# An antibody Fv against a Sel1 repeat protein

The starting design was an antibody Fv set against a largely helical site on a Sel1 repeat family protein from a Rhodospirillaceae bacterium. All structures and binding effects described here, however believable, were computed rather than measured.

Target: MAGKTNKKRIMALYKLRKRAETGTAEDWLVLAQAYESGELNKPEPELAREAFRQAAQMGSTEARRHLASPD

Starting design: VH: EVQLQQSGPELVKPGASVKISCKASGYTFTKSMINWVKQSPEKSLEWIGEMYTRAGKATYNQNFKAKATLTVDQSSSTAYMQLKSLTSEDSAVYYCARVSPGRGGGIPIPFAVWGTGTTVTVSS VL: DIQMTQSPASLSASVGATVTITCRTSENVDDELAWYQQRQGKSPQLLVYAASRLADGVPSRFSGSGSGTQYSLKINSLQSEDVARYYCQHDLFPPLTFGGGTQLEIK

Modelled complex:
């Protein structure tokens, strides 16, 4: 059970990362939200912050608002 | 035209290090991933690792963690791989390869463009 | 790690023939499967990705098929320029792995 759950987590995060690294600000935002919520694993606040920064740099107004607030 | 131009061949002694370059042109360097692949003289292909060029971070094949270090220089659109503590088993052709954006927002295209290759020969 | 088993290891066929190269994976790769062609002395080139998507500029006589753990590359109307080594590869999750390759020759 745990091994299958970890593999599905790895696959899901890898797909999101590939999408973000070759995609748009929205793709980075989706990745950032996955890291922040911990829905696929545990919360990863440093990774989330970095992904939000990438989304903001690429033009996401939602990411800019997120980074400007205390959360 | 998307191109990945690699540095030229290396003839080195055991125990030395080499740094291979992979210069990208024809696309936005930070909108892709650069992978590195070893091709042995027996023609087998091994994945070495993947560089996320925007973040400057890499993921490695466990078998290469002690051998290879991946870096990027975003300002020159160049990826690098350093191989250390070279032995005859490291003699190979090394490729960089680009993962490209998908068509029409589709799935990313794995290893859509390959570099020109860099032959490393470790002499005894 | 996902093991990738290509067959045959080598094959020889006449110009105009139809040939099939297979790739068996040790676990389901969910169509995250690519095929590459490497001509002698050259870099590999992408032929097919996502199991069945033909890469830009690749002749339509190449096609990919399969699902789960069984995938195939088919070459219709074999031509002399198709002499090369062919590799399958998955990109489902790290580590990415390649098949052992298939050497195609014209007889």
């Amino acid at each position: 059970m745990a091994g299958k759950t970890n593999k599905k987590r790895i696959m899901a995060l890898y797909k999101l990362r590939k999408r973000a690294e070759t995609g748009t600000a929205e793709d980075w935002l989706v990745l950032a939200q996955a890291y922040e919520s911990g829905e696929l694993n545990k919360p990863e606040p440093e990774l989330a912050r970095e992904a939000f920064r990438q989304a903001a740099q690429m033009g996401s107004t939602e990411a800019r608002r997120h980074l400007a607030s205390p959360d | 035209e998307v191109q990945l131009q690699q540095s030229g061949p290396e003839l080195v002694k055991p125990g030395a290090s080499v740094k291979i370059s992979c210069k990208a042109s024809g696309y936005t360097f930070t909108k892709s991933m650069i992978n590195w692949v070893k091709q042995s003289p027996e023609k087998s292909l091994e994945w070495i690792g993947e560089m996320y060029t925007r973040a400057g971070k890499a993921t490695y094949n466990q078998n290469f963690k002690a051998k290879a270090t991946l870096t990027v220089d975003q300002s020159s659109s160049t990826a690098y791989m350093q191989l250390k503590s070279l032995t005859s088993e490291d003699s190979a052709v090394y490729y960089c390869a680009r993962v490209s954006p998908g068509r029409g927002g589709g799935i990313p295209i794995p290893f859509a463009v390959w570099g020109t290759g860099t032959t490393v020969t470790v002499s005894s | 790690d996902i093991q990738m088993t290509q067959s045959p290891a080598s094959l020889s066929a006449s110009v105009g023939a139809t040939v099939t190269i297979t790739c068996r994976t040790s676990e389901n790769v969910d169509d995250e499967l690519a095929w590459y062609q490497q001509r002698q002395g050259k870099s590999p080139q992408l032929l097919v990705y996502a199991a069945s998507r033909l890469a830009d500029g690749v002749p339509s006589r190449f096609s990919g098929s399969g699902s789960g753990t069984q995938y195939s590359l088919k070459i219709n109307s074999l031509q002399s320029e198709d002499v090369a080594r062919y590799y399958c590869q998955h990109d489902l999750f790290p580590p990415l792995t390649f098949g052992g390759g298939t050497q195609l020759e014209i007889k």

Residues are numbered sequentially along each chain. Those marked heavy or light belong to the Fv, and all others to the target.

Light Glu27, Asp30, Glu32 and Asp91 formed salt bridges with the target's Lys7, Lys15 and Lys18, while the light CDR3 loop lay over Met11 and Tyr14. The heavy CDR1 and CDR2 loops covered Arg17 and Glu21 and reached Glu50 and Gln54. Heavy CDR3 ran along Lys18, Arg19 and Thr22. Each candidate was made from the best design so far, the incumbent, and compared with it.

## The CDR3 loops

The first candidate changed heavy Gly106, which only grazed Arg19, to Leu. The Fv was predicted to hold the target more loosely than the incumbent did. The leucine found no lasting contact, the backbone hydrogen bond from heavy Gly105 to Arg19 disappeared, and heavy Arg54 left Trp28. A side chain here may have disturbed a loop shape that glycine allowed.

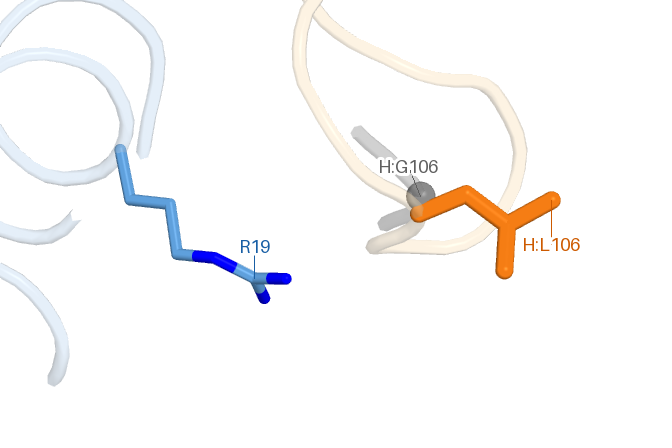
Heavy Gly106 to Leu beside Arg19, with the old side chain in gray, the new one in orange and target residues in blue. In every panel, a dashed line is a polar contact in that particular model; the text follows the consensus of the predictions, so the two can differ.

Heavy Pro101, which rested against Thr22, was changed to His. This candidate behaved as a weaker binder in the model. The histidine reached both Thr22 and Gly23, but heavy Ser32 lost its backbone hydrogen bond to Glu21 and light Leu96 came off Tyr14. Proline's rigidity may have mattered more than the extra contact.

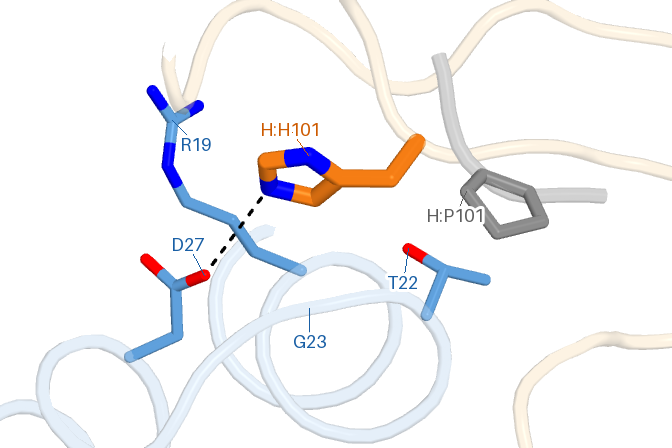
Heavy Pro101 to His, with Arg19, Thr22, Gly23 and Asp27.

Light Leu92 to Phe replaced a side chain that lay against Met11. The model estimated that binding was essentially unchanged. The phenylalanine kept Met11 and added packing and a backbone hydrogen bond with Lys15. Heavy-chain contacts with Glu21 were rearranged and a hydrogen bond to Gln54 was lost, so gains and losses may have cancelled.

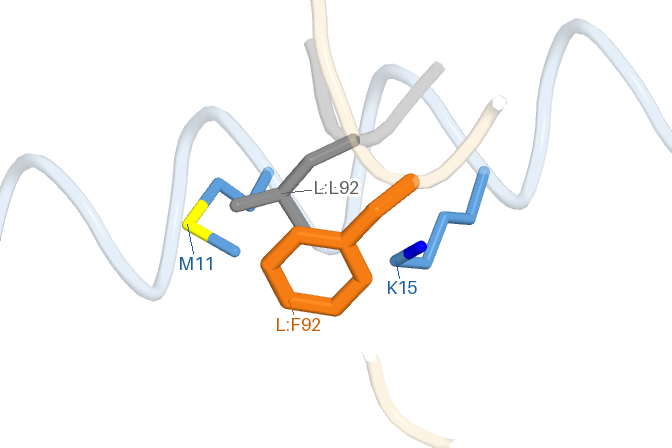
Light Leu92 to Phe, with Met11 and Lys15.

Heavy Gly106, at the fringe of Arg19, was next changed to Trp. The computed verdict was a loss. The large ring hardly met Arg19, and the heavy Gly105 hydrogen bond vanished again. As with leucine, bulk seemed to disturb the loop while adding little.

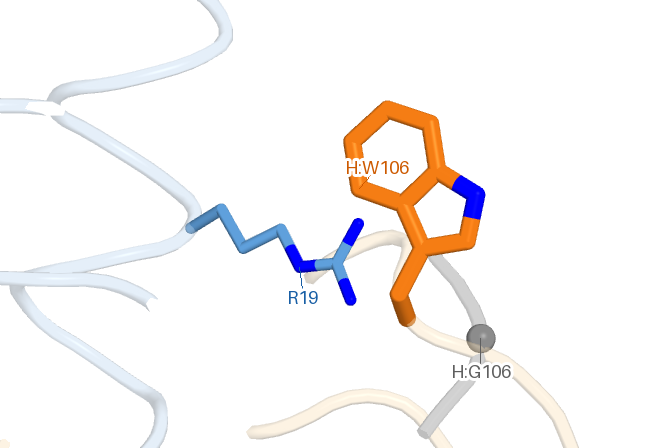
Heavy Gly106 to Trp, with Arg19.

Heavy Gly105 to Ser altered the residue whose backbone made that bond to Arg19. Taken on its own, the change appeared neutral for predicted binding. The serine only brushed Arg19, and heavy Arg54 left Trp28. The hydrogen bond was apparently dispensable, so its loss alone probably did not explain the results at heavy position 106.

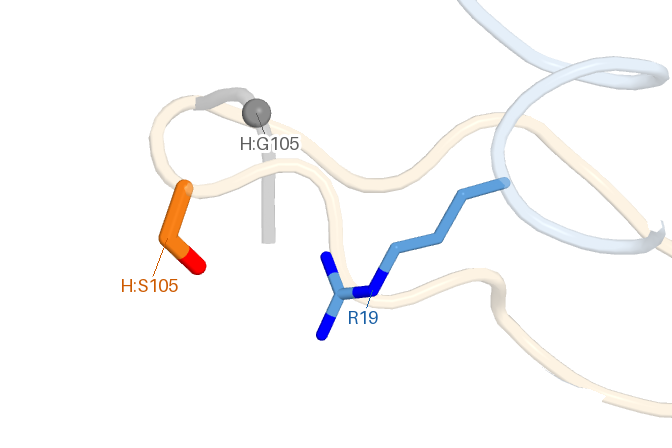
Heavy Gly105 to Ser, with Arg19.

One candidate combined heavy Val99 to Ala with light Phe93 to Leu. The valine had scarcely reached Thr22, whereas the phenylalanine had covered Lys7, Ile10 and Met11. The predicted hold on the target was far looser than the incumbent's. No reliable bound arrangement emerged. Both changes removed hydrophobic bulk, but their effects could not be separated.

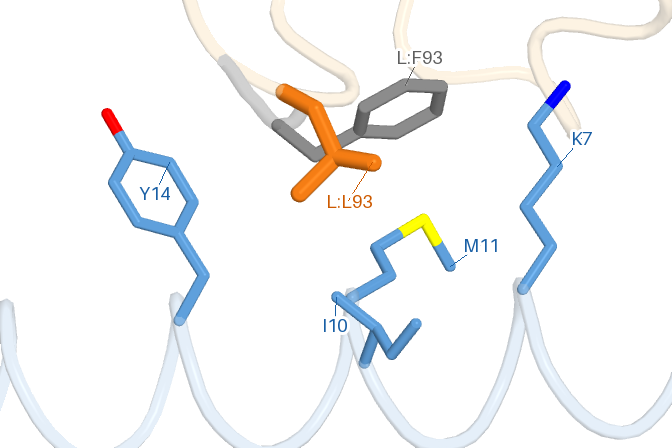
Light Phe93 to Leu, with Lys7, Ile10, Met11 and Tyr14.

## Around Arg17 and Glu21

Heavy Ser32 to Glu was paired with heavy Tyr52 to Trp. The serine had shared a backbone hydrogen bond with Glu21, and the tyrosine had leaned on Arg17 and Glu21. In the model, this candidate behaved as a compromised binder. Both new residues kept those contacts, light Phe93 gained Tyr14, and heavy Arg54 lost Trp28. Charge repulsion near Glu21 or crowding by the larger ring was possible, but the contacts settled neither.

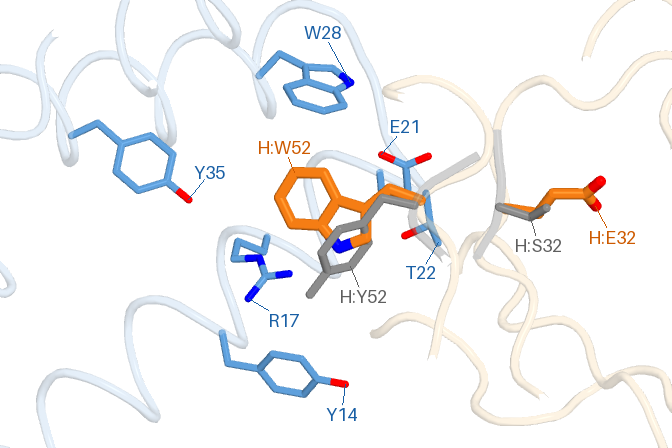
Heavy Tyr52 to Trp and heavy Ser32 to Glu, with Tyr14, Arg17, Glu21, Thr22, Trp28 and Tyr35.

Heavy Lys57 to Glu reversed the charge of a residue that had formed a salt bridge with the target's Glu50. The model estimated that this boosted binding, and the candidate became the incumbent. The glutamate paired with Arg17 instead, although contacts with Glu21, Gln54 and Tyr14 were lost elsewhere. Engaging Arg17 probably suited this position better than placing another positive charge near it.

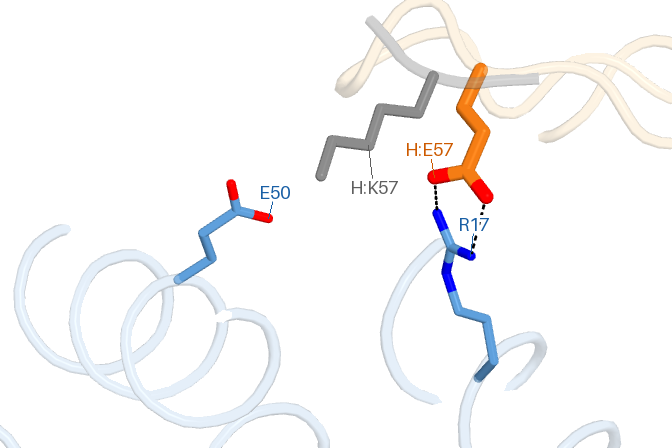
Heavy Lys57 to Glu, with the target's Arg17 and Glu50.

Heavy Ser32, now in only slight contact with Glu21 and Thr22, was changed to Met. The prediction came back as a loss. The methionine merely skimmed Glu21. Its longer side chain gained nothing visible, though the contacts did not explain the decline.

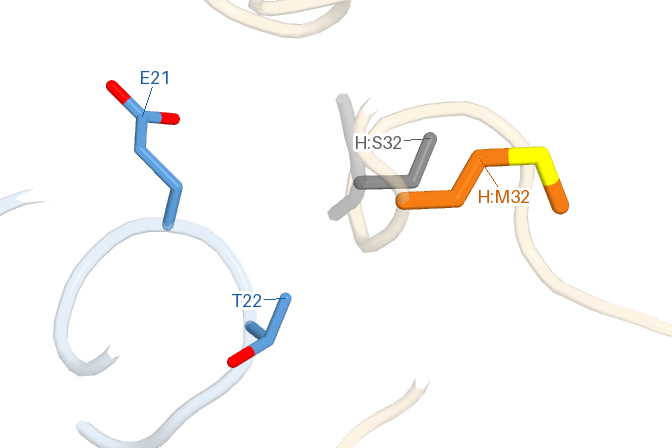
Heavy Ser32 to Met, with Glu21 and Thr22.

Heavy Glu57 to Lys came with heavy Arg103 to Pro. The glutamate had been paired with Arg17, while the arginine had no stable partner on the target. Together, the changes appeared to disfavor binding in the model. The lysine barely reached the target's Glu50 and the proline made no lasting contact, although heavy Met33 regained Glu21. Losing the Arg17 salt bridge fitted the earlier result, but the proline may also have contributed.

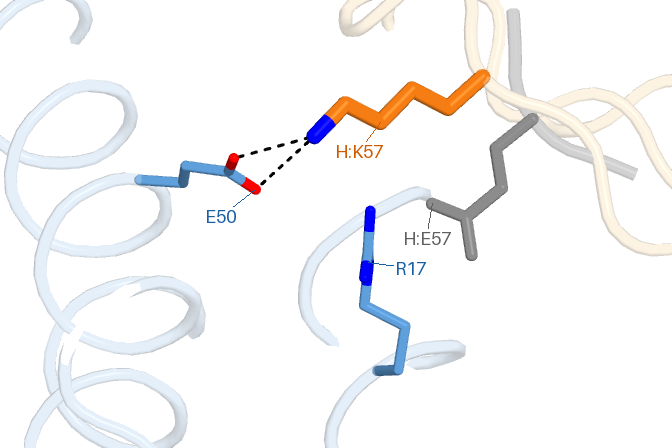
Heavy Glu57 to Lys, with the target's Arg17 and Glu50.

## The light chain's patch and the heavy loops

Light Phe93, then lying on Ile10 and Met11, was changed to Met. The Fv was expected to hold on about as tightly as the incumbent. The methionine covered both residues and Lys7, and earlier contacts with Glu21, Gln54 and Tyr14 returned elsewhere. A flexible hydrophobic side chain could apparently stand in for the ring.

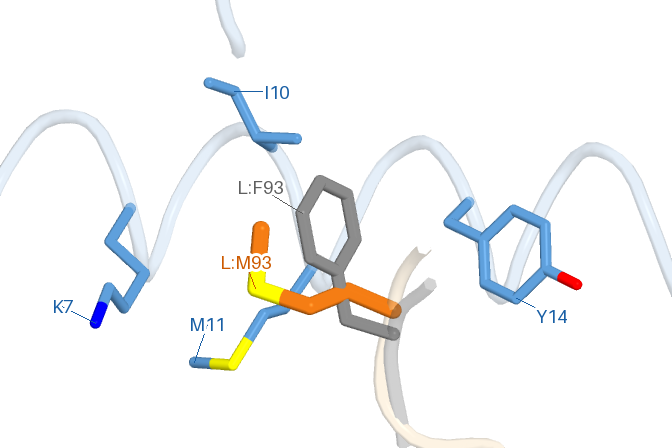
Light Phe93 to Met, with Lys7, Ile10, Met11 and Tyr14.

Heavy Tyr52 to Gly was combined with light Glu32 to Asp. The tyrosine had sat against Arg17 and Glu21, and the glutamate had by then only a marginal contact with Lys15. The candidate behaved as an improved binder in the model, and both changes entered the incumbent. The aspartate formed a salt bridge with Lys15. The glycine hardly touched the target, but heavy Met33 now packed against Arg17 and Glu21, and heavy Arg54 regained its hydrogen bond to Gln54. The freed space, the new salt bridge or both may have helped.

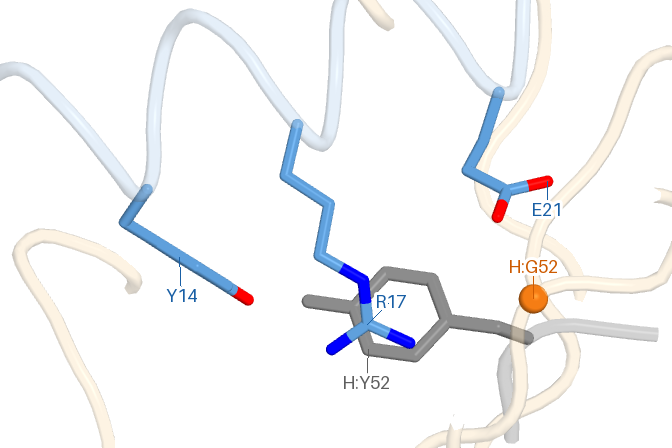
Heavy Tyr52 to Gly, with Tyr14, Arg17 and Glu21.

Heavy Lys31, which loosely bordered Glu21, Thr22, Gly23 and Met58, was changed to Arg. The model estimated no real difference in binding. The arginine hydrogen-bonded to the backbone of Thr22 and Gly23, and heavy Pro108 gained contact with Arg19. The new bonds may have done little more than replace bonds to water.

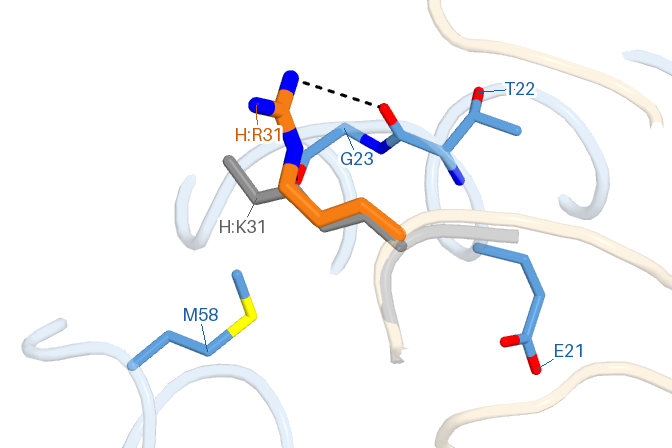
Heavy Lys31 to Arg, with Glu21, Thr22, Gly23 and Met58.

Heavy Glu57 to Phe replaced a residue that held Arg17 through a salt bridge, packing and a backbone hydrogen bond. The computed verdict was a gain, making this the incumbent. The phenylalanine gave up the salt bridge but kept the other Arg17 contacts and spread onto the target's Trp28, Leu47 and Glu50. Heavy Ala55 also met Gln54. The ring probably engaged Arg17 while burying hydrophobic surface that neither lysine nor glutamate had covered.

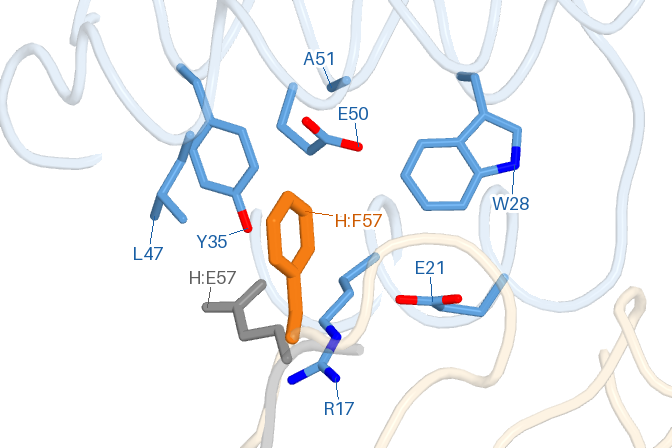
Heavy Glu57 to Phe, with the target's Arg17, Glu21, Trp28, Tyr35, Leu47, Glu50 and Ala51.

Heavy Ser32 to Arg was tried with heavy Pro108 to Arg. The serine had been bonded to the Glu21 backbone, and the proline had nestled against Lys18 and Arg19. The pair appeared to disfavor predicted binding strongly. The model could not place the Fv with confidence. Two long, positive side chains near a basic helix could have caused repulsion or crowding, but neither was tested alone.

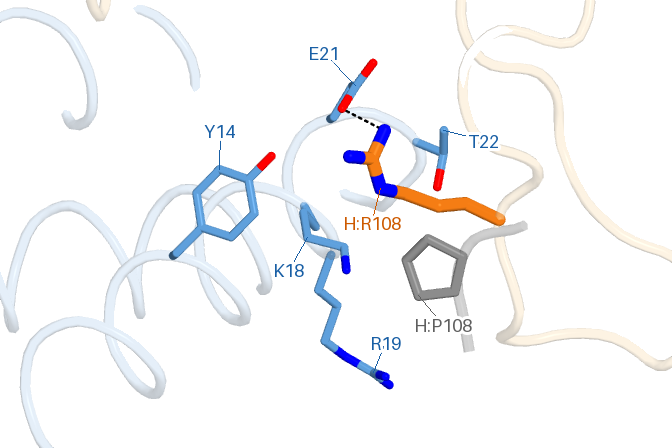
Heavy Pro108 to Arg, with Tyr14, Lys18, Arg19, Glu21 and Thr22.

## The resulting interface

The best design carried heavy Tyr52 to Gly, heavy Lys57 to Phe (by way of Glu) and light Glu32 to Asp. It was predicted to bind far better than the start, with a confidently modelled interface.

Final design: VH: EVQLQQSGPELVKPGASVKISCKASGYTFTKSMINWVKQSPEKSLEWIGEMGTRAGFATYNQNFKAKATLTVDQSSSTAYMQLKSLTSEDSAVYYCARVSPGRGGGIPIPFAVWGTGTTVTVSS VL: DIQMTQSPASLSASVGATVTITCRTSENVDDDLAWYQQRQGKSPQLLVYAASRLADGVPSRFSGSGSGTQYSLKINSLQSEDVARYYCQHDLFPPLTFGGGTQLEIK

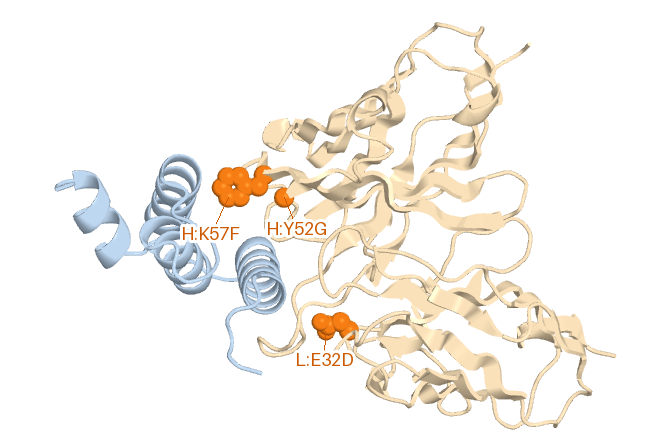
The whole final complex, with the target in pale blue, the Fv in pale orange and side chains that differ from the start as orange spheres.

The predictions favored an aromatic ring at heavy position 57, against Arg17, Trp28 and Leu47, ahead of glutamate and then lysine. They also favored heavy Gly52 together with light Asp32, with heavy Met33 lying across Arg17, Lys18 and Glu21.

The favored design met Lys7, Lys15 and Lys18 with acidic side chains at light positions 27, 32 and 91. Hydrophobic residues at light positions 92 to 94 and 96 covered Met11 and Tyr14, with Leu or Phe tolerated at 92 and Phe or Met at 93. Heavy Glu50 and Arg54 supplied hydrogen bonds to Tyr14 and Gln54.

The predictions argued against bulk at heavy Gly106, histidine at heavy Pro101 and methionine at heavy Ser32. Charged residues at heavy position 32, arginine at heavy Pro108 and shrinking heavy Val99 or light Phe93 (to Leu) also warranted caution, though each was seen only in a paired change.